The target is a bacterial GIY-YIG domain-containing protein, or possibly one domain of it: MAYSVYILKSKIDGNLYIGQTENISRRLEAHFEGHVKSTKNRRPLTLVHIEHFDSRSEAMRREKEIKRISSKDFKRRLRKRSFG

The starting antibody Fv, numbered sequentially along each chain (its residues are marked VH or VL, the target's are unmarked): VH: DVQLQESGPSLVKPSQTLSLTCSVTGDLISSDLWSWIRKFPGNRLEYMGFVSDASFPEYNPSLKSRISITRDTSKNQYYLDLNSVTTEDTATYYCANFFLRYWGQGTLVTVSA VL: DIVLTQSPATLSVTPGNSVSLSCRASQSVGSNLHWYQQKSHESPRLLIKYATTLMSGIPSRFSGSGSGTDFTLSINSVETEDFGMYFCQQNIDLDMTFGGGTKLEIK

Backbone model:
Amino acid sequence: MAYSVYILKSKIDGNLYIGQTENISRRLEAHFEGHVKSTKNRRPLTLVHIEHFDSRSEAMRREKEIKRISSKDFKRRLRKRSFG
Amino acid sequence: DVQLQESGPSLVKPSQTLSLTCSVTGDLISSDLWSWIRKFPGNRLEYMGFVSDASFPEYNPSLKSRISITRDTSKNQYYLDLNSVTTEDTATYYCANFFLRYWGQGTLVTVSA
Amino acid sequence: DIVLTQSPATLSVTPGNSVSLSCRASQSVGSNLHWYQQKSHESPRLLIKYATTLMSGIPSRFSGSGSGTDFTLSINSVETEDFGMYFCQQNIDLDMTFGGGTKLEIK
Repeated sequence: MAYSVYILKSKIDGNLYIGQTENISRRLEAHFEGHVKSTKNRRPLTLVHIEHFDSRSEAMRREKEIKRISSKDFKRRLRKRSFG
Repeated sequence: DVQLQESGPSLVKPSQTLSLTCSVTGDLISSDLWSWIRKFPGNRLEYMGFVSDASFPEYNPSLKSRISITRDTSKNQYYLDLNSVTTEDTATYYCANFFLRYWGQGTLVTVSA
Repeated sequence: DIVLTQSPATLSVTPGNSVSLSCRASQSVGSNLHWYQQKSHESPRLLIKYATTLMSGIPSRFSGSGSGTDFTLSINSVETEDFGMYFCQQNIDLDMTFGGGTKLEIK
């Protein structure tokens, strides 16, 4: 059984949710059925990205890396000059 | 109620592309992920793949070089294209949601010269 | 890559008797094993998800058990509407495969 890092996008707020799990099928179904408190009110959700790992430590390291990259990209966009 | 309906040709010649449409009613296609499954003569079922709103398809590796699953949110439809078909692609084709709870009625596609 | 082997291929039963259908996975799927019924001229219907969870609207005479590699669908007191094909399906790691099916027929 693999560990997975996944990214969901909310159709309501347009923001990402980045998570890690050892059972991707059960976890995604929980999100889509409204059983995950942090995303329940952000549905509909869509799957944007998934990566599989052999160990939990690799998955946790990758999850943190993705969250850090997303934060830097967000901050970079805020620093850019507006065109409108 | 969510309803799915397959449409497309019932007969396709070898080497052609099999193209099917799934029309979804009772829900927006953007609110789920959508799959294609086929059943061969002899009752063997094969999961073919899925597509998400972000155009993030994932395909059965045995089909990866020949398959494309796409969607059109303005029509509330999604599609199957299977290239270079042979008689071994003769099957009943089903559309379904990601977790295979809602299924279409199925459409038989025969590949024959 | 994960092969699901269903046995027996055909199971003949007199209505009122109980049966068990087997699904064996070539490697562990944890609890990610689901059961479908397909009657003639119908689409598959989900009976049980995650090995043991009976879907709403499915009669309580159906039950599922097992984890890992060995799974069982049980039907207590088979009724005439139960005849048809039964498929197991696994979705561990979103790698979705089906078993070859068991045909349940009248004896």

All structures and outcomes here came from computed predictions, not from measurements.

## Trial 1: VH L33G and VL N91V

VH L33 rested against the target's F32, and VL N91 hydrogen-bonded to S25 through its own backbone. When it came to this pair, predicted binding got far worse than in the starting design. The variant could not be placed reliably. Glycine probably left F32 uncovered, and a branched valine may have sat badly beside S25, but their effects could not be separated.

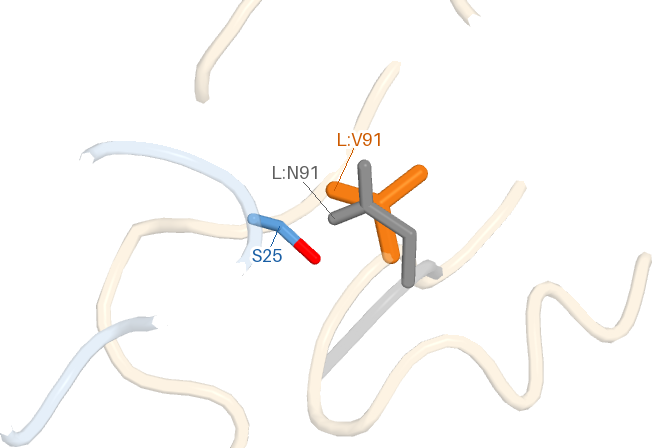
VL N91V beside S25, overlaid on the earlier pose, with the old side chain gray, the new one orange and target residues blue. Each close-up shows one of several predicted models, with close polar atoms joined by dashes; a bond that most other predictions lack is treated as absent in the text.

## Trial 2: VH S52P and VL N32L

VH S52 hydrogen-bonded to the backbone of L47, and VL N32 to N23. Given these substitutions, the Fv was predicted to bind worse, and no dependable pose emerged. Proline may have distorted CDR-H2 where it met the target's strand, while leucine's side chain had no way to hydrogen-bond with N23.

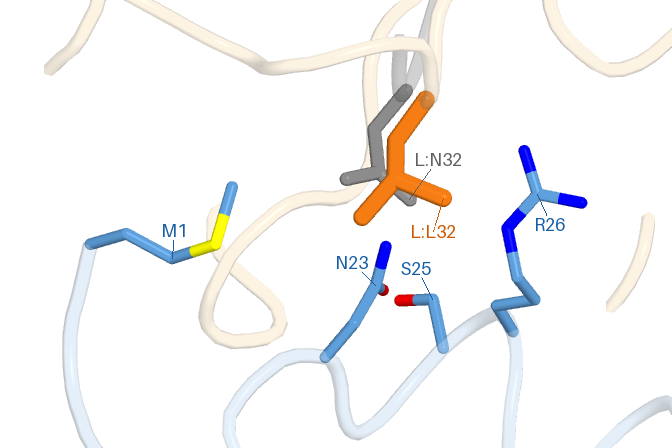
VL N32L near M1, N23, S25 and R26, overlaid on the earlier pose.

## Trial 3: VH S52R and VH F56M

Both positions faced the same target strand: VH S52 bonded to the L47 backbone, and VH F56 lay across L47, V48, H49 and I50. With this pair, modelled binding weakened sharply, leaving the pose uncertain. Arginine may have been too bulky, or flexible methionine a poor replacement for a flat ring.

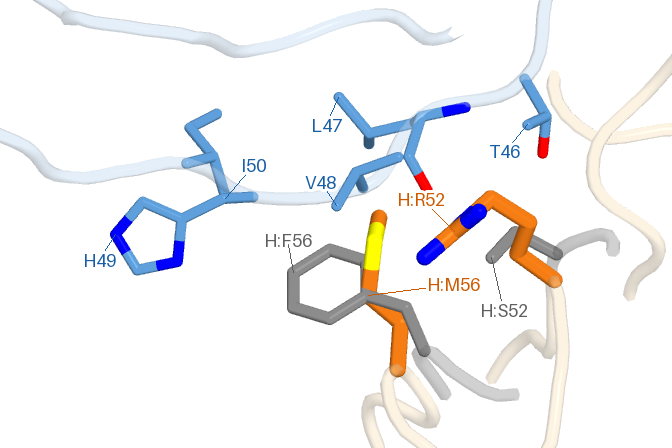
VH S52R and VH F56M along target residues T46 to I50, overlaid on the earlier pose.

## Trial 4: VH F56S

This substitution alone removed the ring covering L47 to I50. The variant was expected to fall far short of the running best, still the starting design. It had no trustworthy pose. A small polar serine presumably could not bury that stretch of strand, which marked VH F56 as a likely anchor.

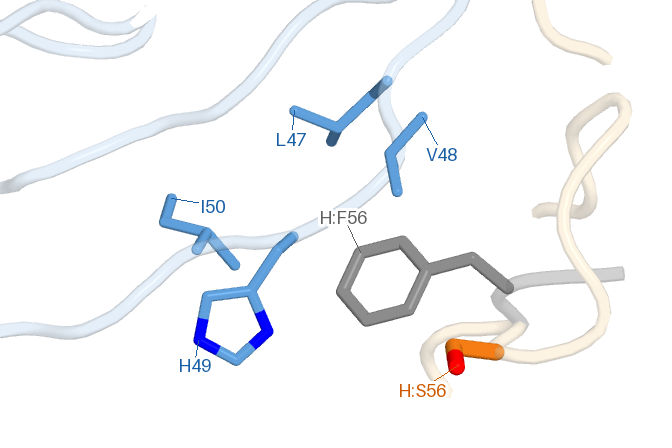
VH F56S facing L47, V48, H49 and I50, overlaid on the earlier pose.

## Trial 5: VH L33G and VH F56I

Here the original side chains touched F32 and the L47 to I50 stretch, respectively. On introducing both substitutions, we saw much looser predicted binding, again without a settled pose. Isoleucine was hydrophobic but perhaps lacked the ring's breadth, although the glycine could equally have been responsible.

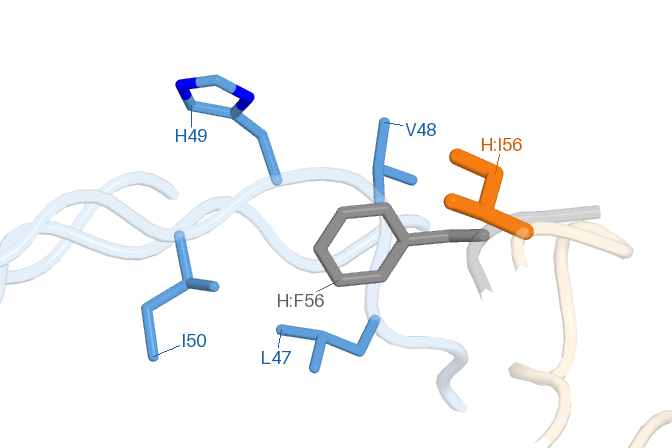
VH F56I against L47, V48, H49 and I50, overlaid on the earlier pose.

## Trial 6: VH S31N and VH L33I

In CDR-H1, VH S31 touched P44 and VH L33 touched F32. For this pair, computed binding got better, and the variant became the running best.

VH N31 kept P44 and added a hydrogen bond to K11, as did its neighbour VH S30. VH I33 reached both F32 and L47, while VH F50 lost most of its contact with L47. Either the new polar bonds or isoleucine's fit between two hydrophobic residues could have supplied the gain.

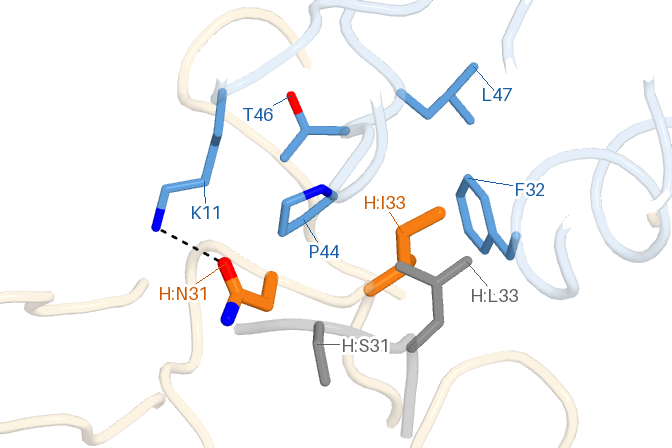
VH S31N and VH L33I with K11, F32, P44, T46 and L47.

## Trial 7: VH F50I and VL Y50R

VH F50 now only grazed L47, whereas VL Y50 lay against R26 and E29 and hydrogen-bonded to E29 and the S25 backbone. With these two substitutions, the Fv was predicted to bind far worse. No convincing pose was found. The tyrosine seemed the likelier loss, since it had more contacts and its replacement put a positive charge near R26.

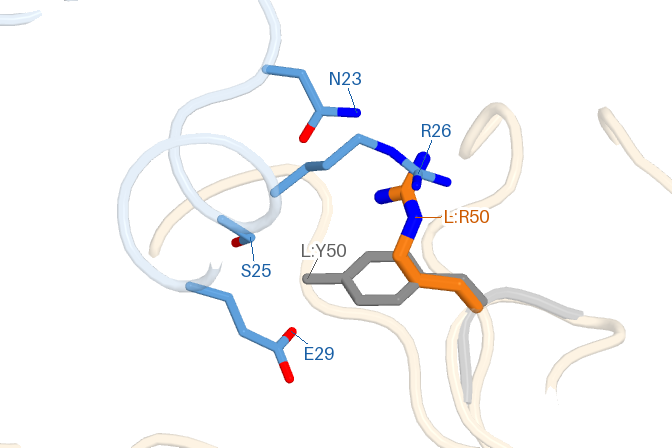
VL Y50R near N23, S25, R26 and E29, overlaid on the earlier pose.

## Trial 8: VL D93Q

VL D93 touched the target's M1 and A2 and hydrogen-bonded to the A2 backbone. With glutamine there, predicted binding improved, and the substitution joined the running best.

VL Q93 had no stable target contact. VL L94 gained H52 and left S25, and VL Y50 lost its bond to the S25 backbone. The contacts did not clearly explain the gain; shedding a negative charge or letting CDR-L3 resettle may have helped.

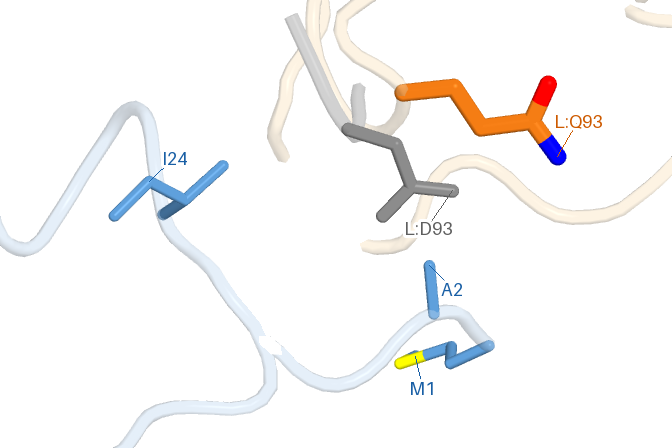
VL D93Q with M1, A2 and I24.

## Trial 9: VL N91D

VL N91 sat against S25 and bonded to it through the binder's backbone. Given aspartate, the variant was expected to fall short of the running best. Both contacts survived, so they did not account for the drop. The two side chains are nearly the same shape, which suggested a cost for burying a charge or losing the amide's hydrogen-bond donor.

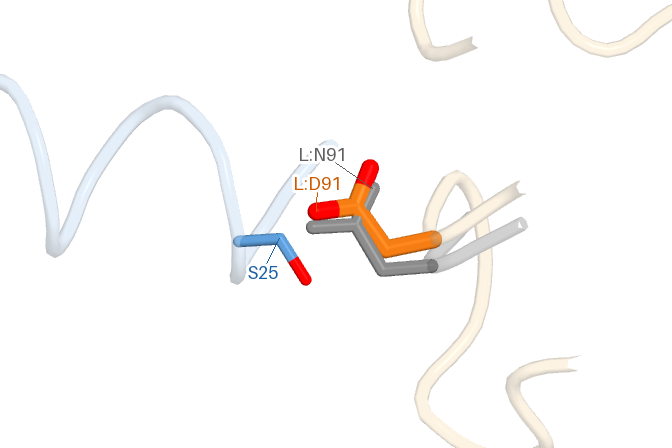
VL N91D next to S25.

## Trial 10: VH P57A and VL G30R

Neither original residue had a lasting target contact. Once both substitutions were in, we saw tighter modelled binding, and both were carried forward.

VL R30 lay against E22 and formed a salt bridge, while VH A57 stayed clear of the target. VH F50 regained L47, VH E58 packed against H52, and the VH S30 backbone bonded to K11. Three contacts went: VH N31 with K11, VH D53 with V48, and VL S31 with R26. The salt bridge was the obvious candidate, but removing proline may also have relaxed CDR-H2.

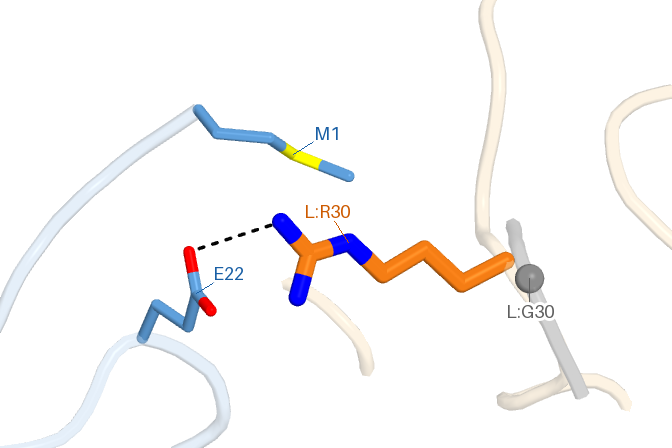
VL G30R with M1 and E22.

## Trial 11: VL I92L

VL I92 rested on M1. As for swapping it for leucine, predicted binding stayed about where it was, so isoleucine remained. VL L92 gave up M1 and only brushed E22 and N23, suggesting that the M1 contact contributed little.

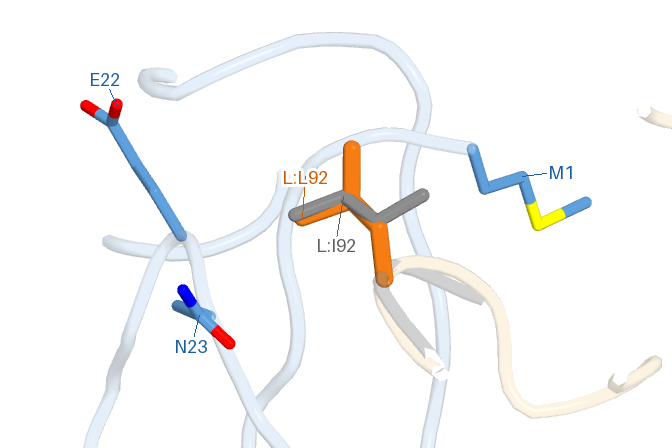
VL I92L near M1, E22 and N23.

## Trial 12: VL Y50V and VL L94F

VL Y50 covered R26 and E29, with hydrogen bonds to E29 and the R26 backbone. VL L94 touched I24 and H52. Given this pair, the Fv was predicted to bind much worse.

VL V50 scarcely reached R26. VL F94 kept both partners and added I50, and VH R71 bonded to the F83 backbone. However, VL K49 lost its E33 salt bridge, VH S30 a bond to K11, and VH N31 its contact with P44. Losing tyrosine's ring and hydroxyl was the likeliest cause, though the larger VL F94 might also have shifted the fit.

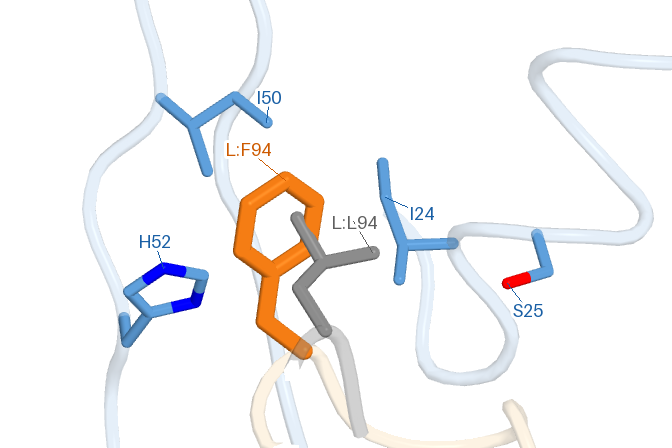
VL L94F with I24, S25, I50 and H52.

## Trial 13: VH S52A and VL N32S

VH S52 touched L47 and bonded to its backbone, while VL N32 bonded to N23. With both made smaller, computed binding held roughly steady, and neither was kept.

VH A52 still touched L47 without the hydrogen bond, and VL S32 still bonded to N23. VH N31 regained K11, and VH D53 picked up K9 and T46. Meanwhile, VH F50 left L47, the VH S30 backbone released K11, and VL R30 stopped packing against E22. Small size at VH 52 thus seemed to matter more than the hydroxyl, consistent with the proline and arginine variants.

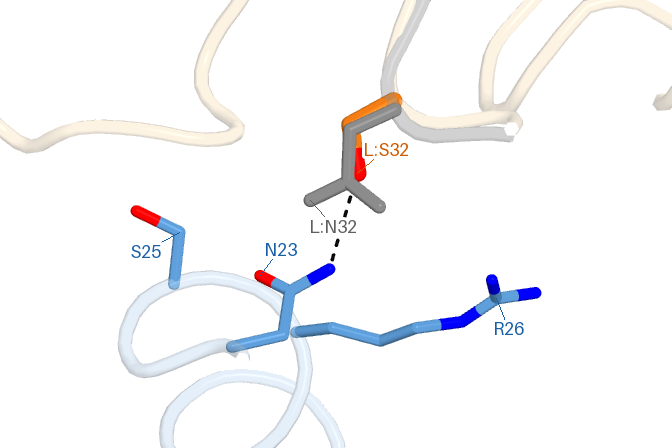
VL N32S near N23, S25 and R26.

## Trial 14: VL R30K and VL I92L

VL R30 packed against E22 and formed a salt bridge with it, and VL I92 touched M1. Given these substitutions, the variant was expected to roughly equal the running best, which stayed in place. Lysine kept the salt bridge without the packing, and leucine again only skimmed E22 and N23. Either positive side chain apparently served.

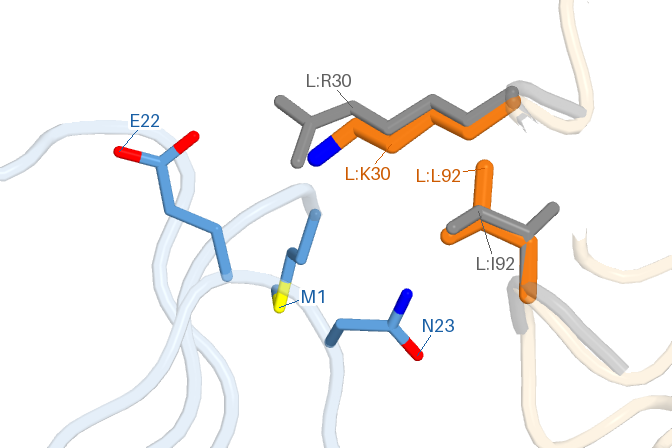
VL R30K and VL I92L with M1, E22 and N23.

## Trial 15: VH D53Q and VH A54V

VH D53 formed a salt bridge with K11, and VH A54 touched V48 and bonded to T46 through its own backbone. On introducing the pair, we saw essentially steady predicted binding, so it was not adopted.

VH Q53 bonded to the backbones of L45 and L47 and touched T46, while VH V54 packed against T46, V48 and S82. VL S31 regained R26 and VL I92 reached N23, but VH S30 lost a K11 bond and VH N31 left P44. The gains and losses plausibly cancelled.

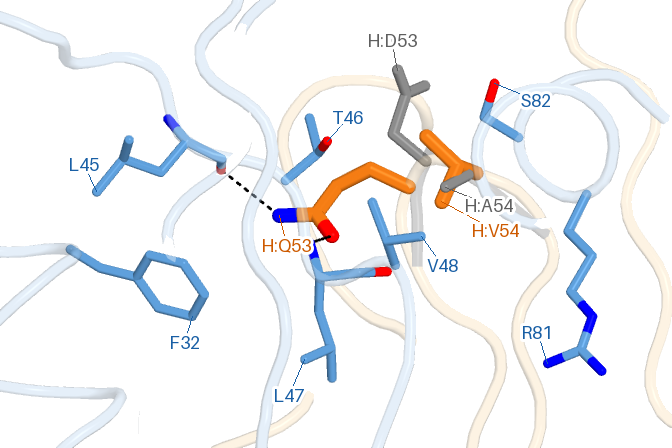
VH D53Q and VH A54V with F32, L45 to V48, R81 and S82.

## What the predictions favor

The best design came from trial 10 and carried VH S31N, VH L33I, VH P57A, VL G30R and VL D93Q. Its modelled interface was confident, and it was predicted to bind far better than the start.

Its sequence: VH: DVQLQESGPSLVKPSQTLSLTCSVTGDLISNDIWSWIRKFPGNRLEYMGFVSDASFAEYNPSLKSRISITRDTSKNQYYLDLNSVTTEDTATYYCANFFLRYWGQGTLVTVSA VL: DIVLTQSPATLSVTPGNSVSLSCRASQSVRSNLHWYQQKSHESPRLLIKYATTLMSGIPSRFSGSGSGTDFTLSINSVETEDFGMYFCQQNIQLDMTFGGGTKLEIK

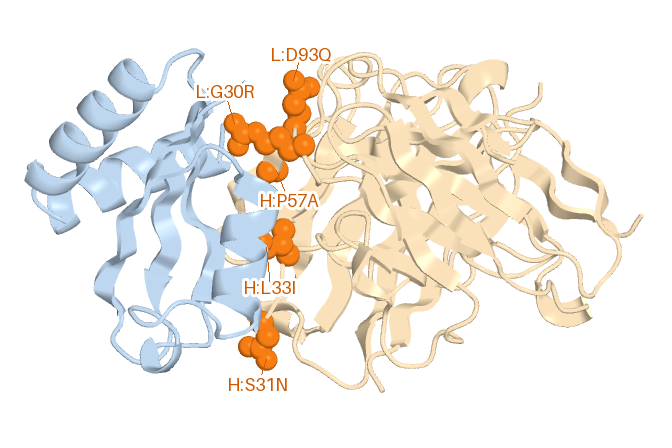
The final complex, with the target pale blue, the binder pale orange and the side chains that differ from the start as orange spheres.

On the target's L47 to I50 strand, the predictions favored a broad aromatic at VH F56 and a small serine or alanine at VH 52. Beside it, F32 suited a hydrophobic side chain at VH 33. VH F98 and VH F99, never varied, covered L28, with the latter also reaching E29 and F32.

On the helix, the models favored VL Y50 against R26 and E29, with VL K49 pairing with E29 and E33. They also favored a neutral VL N91 at S25, a small hydrogen-bonding residue at VL 32 for N23, and a positive charge at VL 30 for E22. Glutamine was preferred to aspartate at VL 93, while VL 92, VH 53 and VH 54 tolerated the alternatives tried.

The clearest things to avoid were serine at VH 56 and aspartate at VL 91, each tested alone. Glycine at VH 33, proline or arginine at VH 52, and replacing VL Y50 also looked unfavorable, though that evidence came only from paired substitutions.